# Designing a minibinder for a Thermosporothrix phage tail protein

This site on a phage tail protein from Thermosporothrix poses a mixed chemical problem. Aromatic and aliphatic side chains lie beside an acidic helix and loops with exposed backbone, so a binder has to cover greasy surface without stranding polar groups. All structures and binding effects here are computed, not measured.

Target sequence: MAKAAYSAVIKVGSTIVHDISSVELPFKTDLEETTAFSSSAPGTKTFIPTLRGMETKLSGNWNVGDPGQQALEDAYFGRQLVQLEISPDGVKKYSFDAWIGEYSIKADVSGKIEVEYSVTMNGDVTRA

The starting minibinder, 73 residues long: SDQSPAGRAAYRAEIHMLRGKMANYQSLFRLVRRLYKKSSDKKKRKWYKEQMRITAARYRASRRRLKAVIAML

The two are predicted to dock like this:
């Protein structure tokens, strides 16, 4: 293997989602201000972490024949929680349950049909 | 068929989902057909035709399921 193509790999359960060209995993932990609880407050703020979450979008080329895209569509219309595994680099894997909260399709001027799914993590992430 | 309150609620939820899917497939079929009619690119036309075929098949499958679920109520 003289050249490895490290690209995003997305699975719904065990089913690979093809034709997605953009993925981001912006994990966020909410921080609660604790400045009033600090015994030392020389004009700086202090915080503790609280809730962890993640919201992202998957975008790419619509392909009605792709079983992975069908699984995302079914989760959206069926209001069903799905298990996602996303590997941004083909090596590190992030697994989590998610809701598919938005689904949109548009054609561009070239006749390319684009799809976008909004993903909201429900619960925590497992890293491998 | 499950005639319990939970069973009937599940059927009604499935009807709602199927109607949404059918409307989506109708819109997509029309979009792809418009692109097919406007394109002179042989490869694009073949791809559009295949997407139309699959979309129409999924619409019909959803319609068959919708009829069956309605009959279970």
């Amino acid at each position: 293997m003289a050249k490895a193509a490290y690209s995003a790999v997305i699975k719904v359960g065990s089913t690979i989602v093809h034709d997605i060209s953009s993925v981001e995993l912006p994990f966020k932990t909410d921080l609660e201000e604790t400045t009033a609880f600090s015994s030392s407050a020389p004009g700086t703020k202090t915080f503790i972490p609280t809730l962890r979450g993640m919201e992202t979008k998957l975008s790419g080329n619509w392909n009605v024949g792709d079983p992975g895209q069908q699984a995302l569509e079914d989760a959206y219309f069926g209001r069903q929680l799905v298990q996602l595994e996303i590997s941004p680099d083909g090596v590190k894997k992030y697994s989590f349950d998610a809701w598919i909260g938005e689904y949109s399709i548009k054609a561009d001027v070239s006749g390319k049909i684009e799809v976008e799914y909004s993903v909201t993590m429900n619960g925590d992430v497992t890293r491998a | 068929s499950d005639q319990s309150p939970a069973g009937r609620a599940a059927y009604r939820a499935e009807i709602h989902m199927l109607r949404g899917k059918m409307a989506n497939y109708q819109s997509l079929f029309r979009l792809v057909r418009r692109l097919y009619k406007k394109s002179s690119d042989k490869k694009k036309r073949k791809w559009y035709k295949e997407q139309m075929r699959i979309t129409a098949a999924r619409y019909r499958a959803s319609r068959r399921r919708l009829k069956a679920v309605i009959a279970m109520l």

## The tryptophan loop and the acidic helix

The first candidate is Gln51Asn, in binder helix 2. Gln51 rests against target Trp62 and Val64 and hydrogen bonds to the Val64 backbone. In this model, the substitution appears to leave the binder worse at binding. No reliable pose emerges, but the shorter amide may fall short of the loop. Gln51 stays.

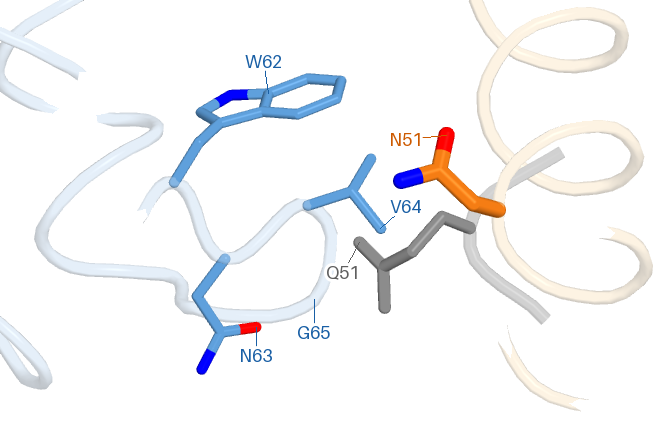
Gln51Asn beside target Trp62, Asn63, Val64 and Gly65, with the old side chain gray, the new one orange and target residues blue. These views use one predicted model apiece and draw its polar contacts as dashes; the discussion ignores those that don't recur across predictions.

Tyr25His changes a helix 1 residue that lies against target Glu73 and hydrogen bonds to it. Predicted binding is better than that of the starting design, and His25 is carried forward. Histidine keeps both interactions. Binder Arg58 trades its target Val64 contacts for salt bridges with Glu73 and Asp74, and binder Gln51 gains a hydrogen bond to target Asn63. The smaller ring may give arginine room to reach the acids.

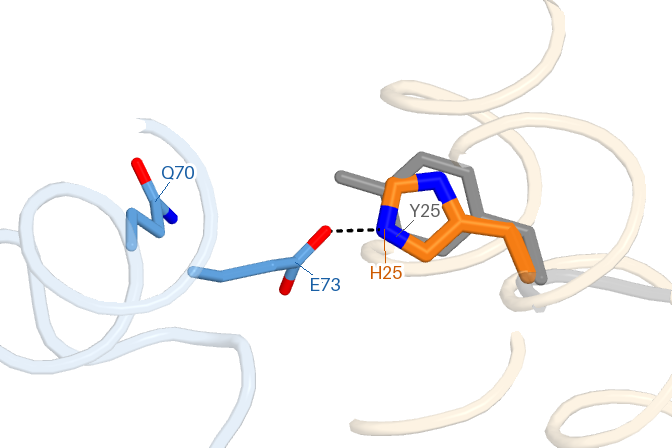
Tyr25His with target Gln70 and Glu73.

His16Phe replaces a helix 1 residue that only grazes target Arg79. The variant's predicted affinity probably stays level with the best design so far. Phenylalanine settles against Arg79, but this peripheral contact seems to add little, and His16 is retained.

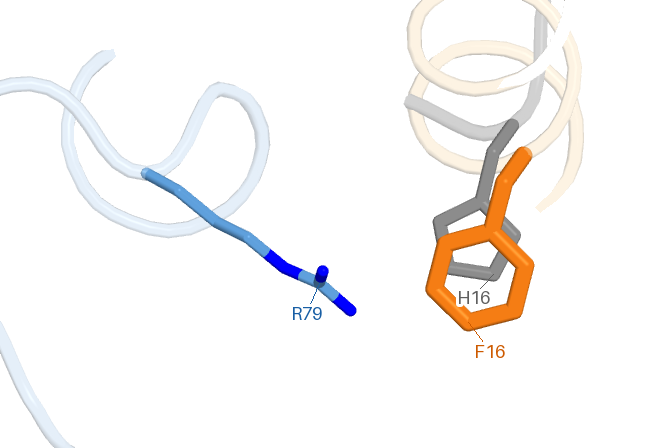
His16Phe with target Arg79.

Gln51His/Ile54Val alters helix 2, where Gln51 hydrogen bonds to target Asn63 and the Val64 backbone, and Ile54 covers target Val64 and Gly65. With this pair, modelled binding weakens sharply. His51 still touches Trp62 and Val64 but makes neither hydrogen bond, Val54 loses Gly65, and binder Arg58 loses its hydrogen bond to target Gln70. Lost polar contacts are a plausible cause, though the substitutions cannot be separated. Neither is kept.

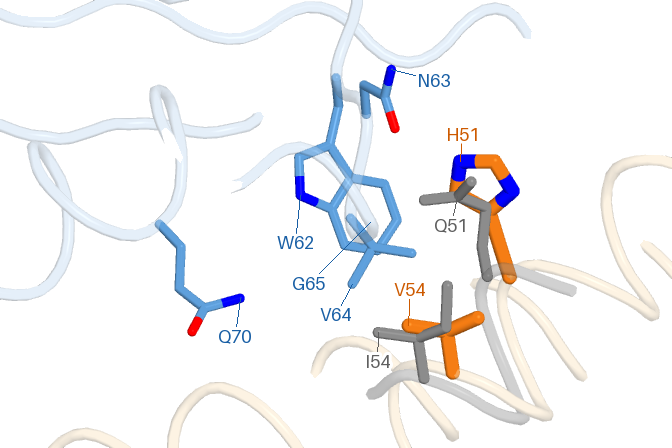
Gln51His/Ile54Val with target Trp62, Asn63, Val64, Gly65 and Gln70.

## The hydrophobic patch and its neighboring loops

Leu28Glu changes a helix 1 residue nestled against target Trp62 and Ile105. In the prediction, the variant seems to bind far less strongly than the best design so far. It has no dependable pose, and the likely penalty is stripping water from a carboxylate on a nonpolar surface. Leu28 stays.

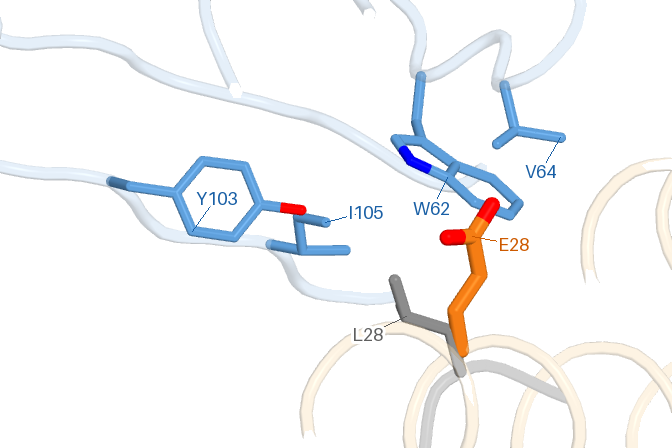
Leu28Glu laid onto the earlier design's pose, with target Trp62, Val64, Tyr103 and Ile105.

Lys44Arg/Thr55Asp involves two helix 2 residues: Lys44 hydrogen bonds to the target Ser110 backbone, and Thr55 skims target Trp62 and Val64. In this model, the pair appears to make the binder much worse, and it is dropped. The complex is too uncertain to read contacts from. A charge beside hydrophobic residues is a reasonable suspect, but the arginine could contribute too.

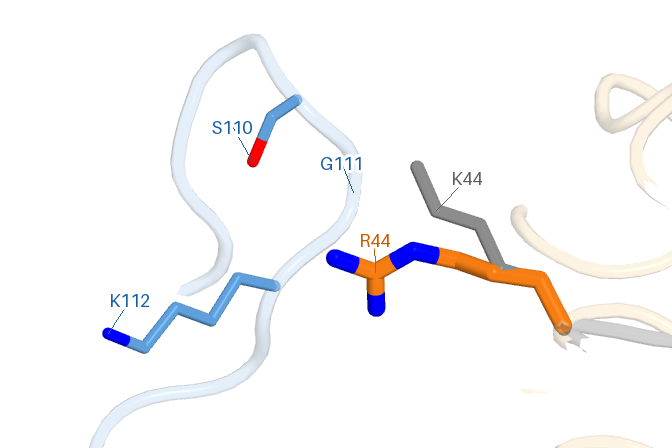
Lys44Arg laid onto the earlier design's pose, with target Ser110, Gly111 and Lys112.

Leu28Val/Lys44Ser shortens the binder side chains that meet target Trp62 and Ile105, and the Ser110 backbone, respectively. Computed binding is far worse than that of the best design so far, so both originals remain. The variant cannot be placed reliably. Either shorter residue might fail to reach its partner, and valine also favors helices less than leucine does.

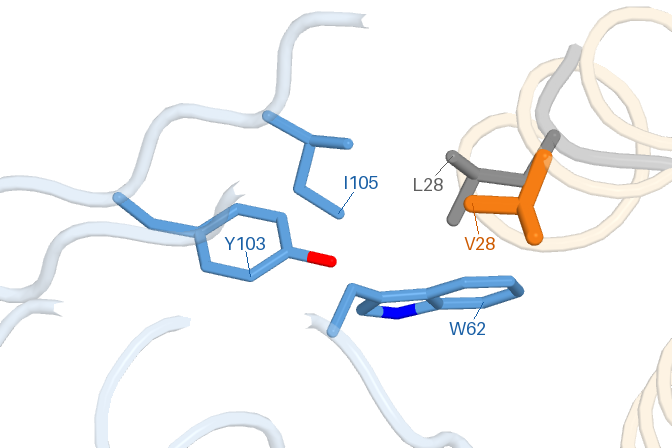
Leu28Val laid onto the earlier design's pose, with target Trp62, Tyr103 and Ile105.

Trp47Asn/Gln51His replaces a helix 2 ring that leans on target Trp62, along with the glutamine bonded to target Asn63 and Val64. The variant's predicted affinity probably sinks far below the best design so far, and it is set aside. There is no trustworthy pose. Both candidates containing His51 fare badly, but neither isolates it, and lost aromatic packing may also matter here.

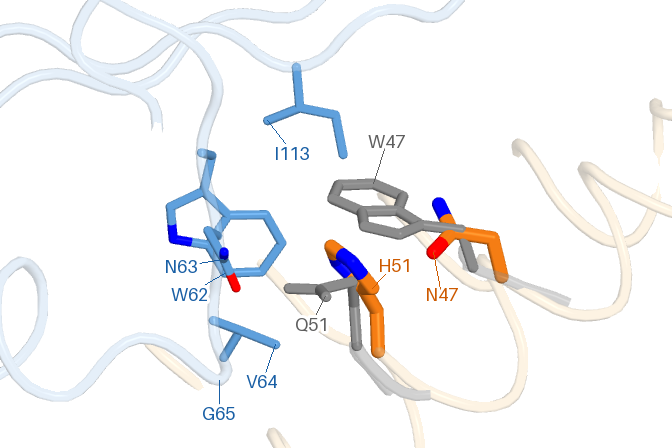
Trp47Asn/Gln51His with target Trp62, Asn63, Val64, Gly65 and Ile113.

Leu35Tyr/Thr55Leu spans both helices. Leu35, in helix 1, touches target Ile113, while Thr55 only brushes target Trp62 and Val64. With this pair, predicted binding improves, and both are carried forward. Tyr35 spreads across target Ala107, Gly111 and Ile113 and hydrogen bonds to the Asp108 backbone, while Leu55 sits against Trp62 and Val64. Binder Asn24 gains a hydrogen bond to target Glu73, and binder Lys44 loses its bond to Ser110. Fuller surface coverage by either substitution, or both, may explain the gain.

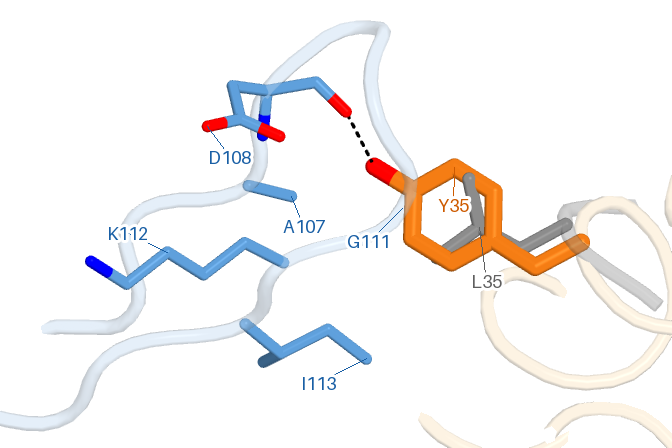
Leu35Tyr with target Ala107, Asp108, Gly111, Lys112 and Ile113.

## Around target Glu73 and Phe77

His25Lys replaces the binder ring that both touches and hydrogen bonds to target Glu73. The modelled variant seems to bind less strongly than the best design so far. Lysine forms a salt bridge with Glu73, but the ring's packing is gone, and binder Asn24 loses its contacts with target Glu73 and Tyr103. Charge pairing apparently does not make up for the lost fit, so His25 stays.

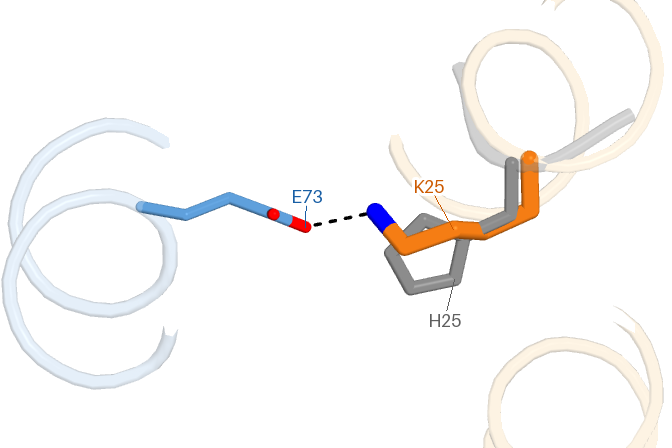
His25Lys with target Glu73.

His25Asp puts an acid in place of that same Glu73 partner. In this model, it appears to leave the binder far worse at binding, and it is discarded. Asp25 sits close to target Glu73, so repulsion is the likely cause. Binder Gln51 also loses its bond to target Asn63, and binder Arg58 its salt bridge with target Asp74.

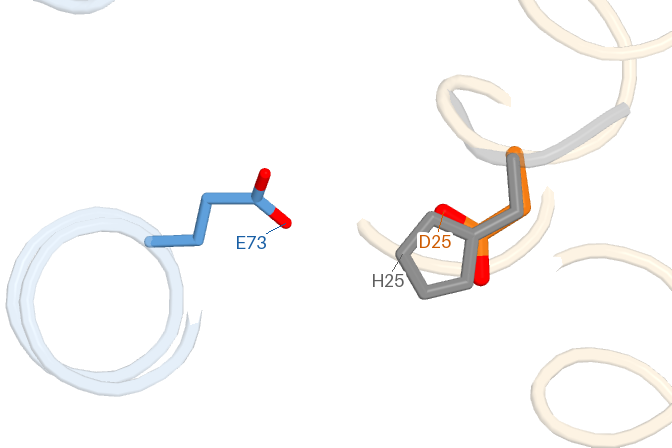
His25Asp with target Glu73.

Gly20Asp adds a side chain where helix 1 scarcely reaches target Phe77. Predicted binding is better than that of the best design so far, and Asp20 is carried forward. Aspartate lies against Phe77, although binder Asn24 loses its hydrogen bond to target Glu73. The added contact may help, as may removing a flexible glycine from a helix. Nothing here shows that the charge itself is useful.

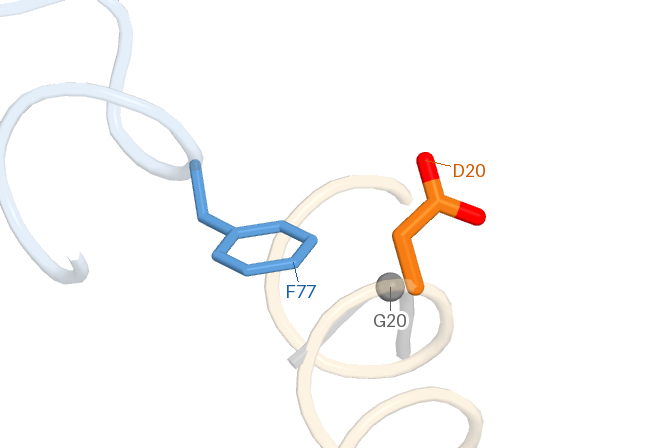
Gly20Asp with target Phe77.

His25Phe exchanges the binder's hydrogen-bonding ring at target Glu73 for a nonpolar one. The variant's computed affinity probably falls below the best design so far, and histidine is kept. Phenylalanine still contacts Glu73 but cannot hydrogen bond to it. Together with tyrosine, lysine and aspartate, this suggests a preference for a compact ring that does both jobs.

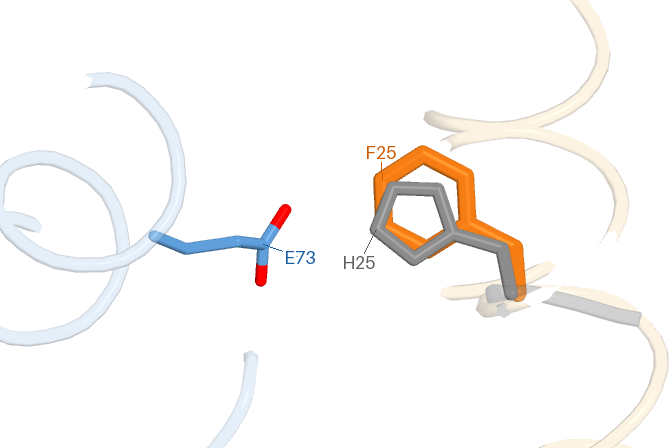
His25Phe with target Glu73.

## Across the loops and the target helix

Gln51Val replaces the binder amide that hydrogen bonds to target Asn63 and the Val64 backbone. With this substitution, predicted binding weakens greatly, so Gln51 remains. Valine preserves contact with target Trp62 and Val64 but makes neither bond, and binder Asn24 loses target Tyr103. Considering asparagine and histidine as well, the position seems to need glutamine's combination of reach and polarity.

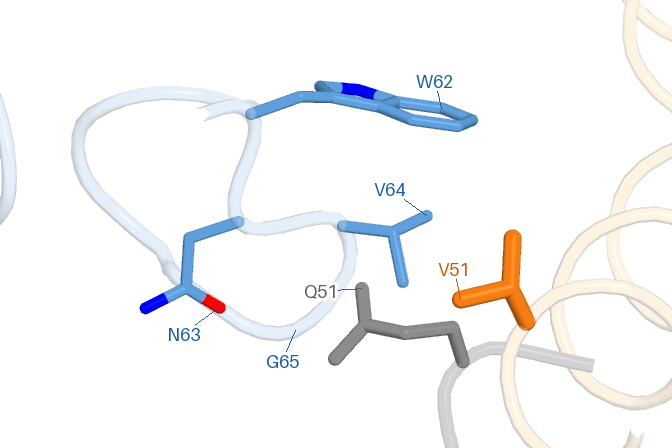
Gln51Val with target Trp62, Asn63, Val64 and Gly65.

Asp20Gln/Tyr35Leu changes the helix 1 residue on target Phe77 and the tyrosine spanning target Ala107, Asp108, Gly111 and Ile113. In the prediction, the variant seems to bind less strongly than the best design so far, and it is not kept. Gln20 still meets Phe77, whereas Leu35 retains only Ile113, and binder Lys44 regains its bond to target Ser110. The contacts point toward the loss of tyrosine, though position 20 may share the blame.

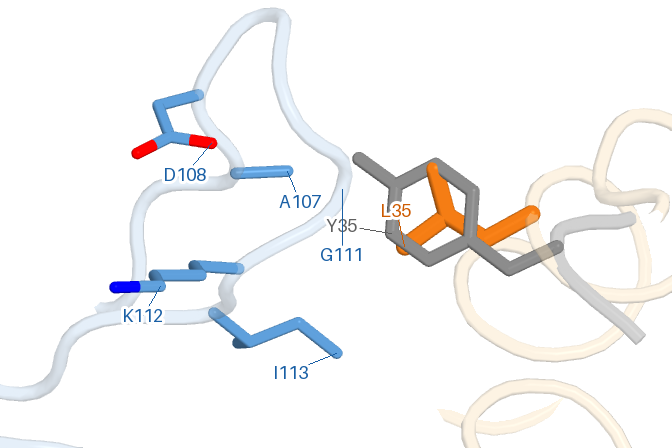
Tyr35Leu with target Ala107, Asp108, Gly111, Lys112 and Ile113.

Arg58Gly removes a helix 2 side chain that touches and hydrogen bonds to target Gln70 and forms salt bridges with Glu73 and Asp74. In this model, it appears to leave the binder much worse at binding. Glycine makes no persistent target contact, so the loss probably reflects those missing interactions, perhaps with a looser helix. Arg58 stays.

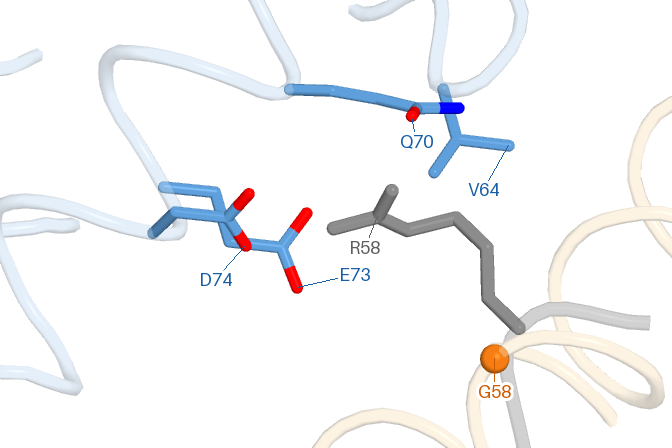
Arg58Gly with target Val64, Gln70, Glu73 and Asp74.

Leu55Phe enlarges the helix 2 residue resting on target Trp62 and Val64. Expected binding is far worse than that of the best design so far, and leucine is retained. Without a reliable pose, contacts cannot explain this, but the rigid ring may be too bulky for the space.

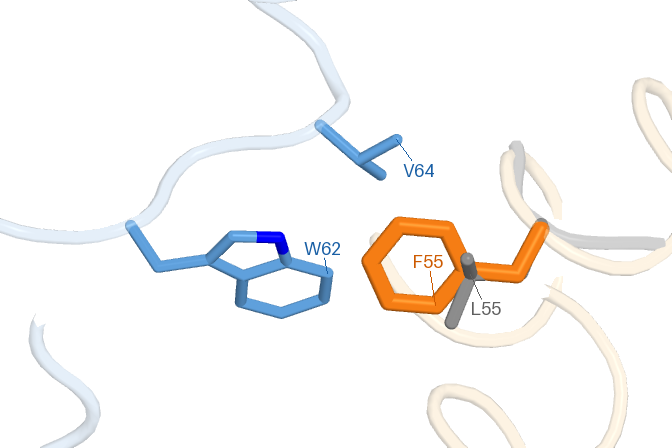
Leu55Phe laid onto the earlier design's pose, with target Trp62 and Val64.

## The interface as a whole

The overall best design is Gly20Asp/Tyr25His/Leu35Tyr/Thr55Leu. It is predicted to bind far better than the start, and its interface is modelled with confidence.

Its sequence: SDQSPAGRAAYRAEIHMLRDKMANHQSLFRLVRRYYKKSSDKKKRKWYKEQMRILAARYRASRRRLKAVIAML

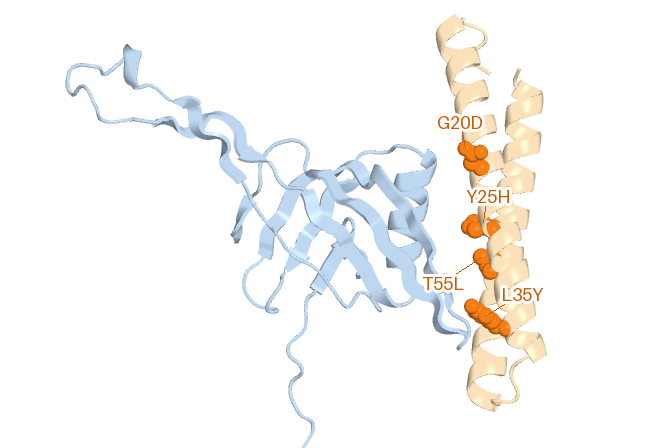
The final complex, with the target pale blue, the binder pale orange and side chains that differ from the start as orange spheres.

On the target's hydrophobic patch of Trp62, Val64 and Ile105, the predictions favor leucines at binder positions 28 and 55, with Trp47 and Ile54 retained nearby. Along the loops they favor side chains that both pack and reach backbone: Gln51 and probably Tyr35. Facing the target's acidic helix, they favor a compact hydrogen-bonding ring at 25, arginine at 58, and aspartate over glycine at 20. Binder Met17, Lys21 and Asn24 also surround target Phe77, though no candidate varies them.

The predictions argue against acids at 25 or 28, lysine or phenylalanine at 25, a bulky ring at 55, a shorter or nonpolar residue at 51, and removing the side chain at 58.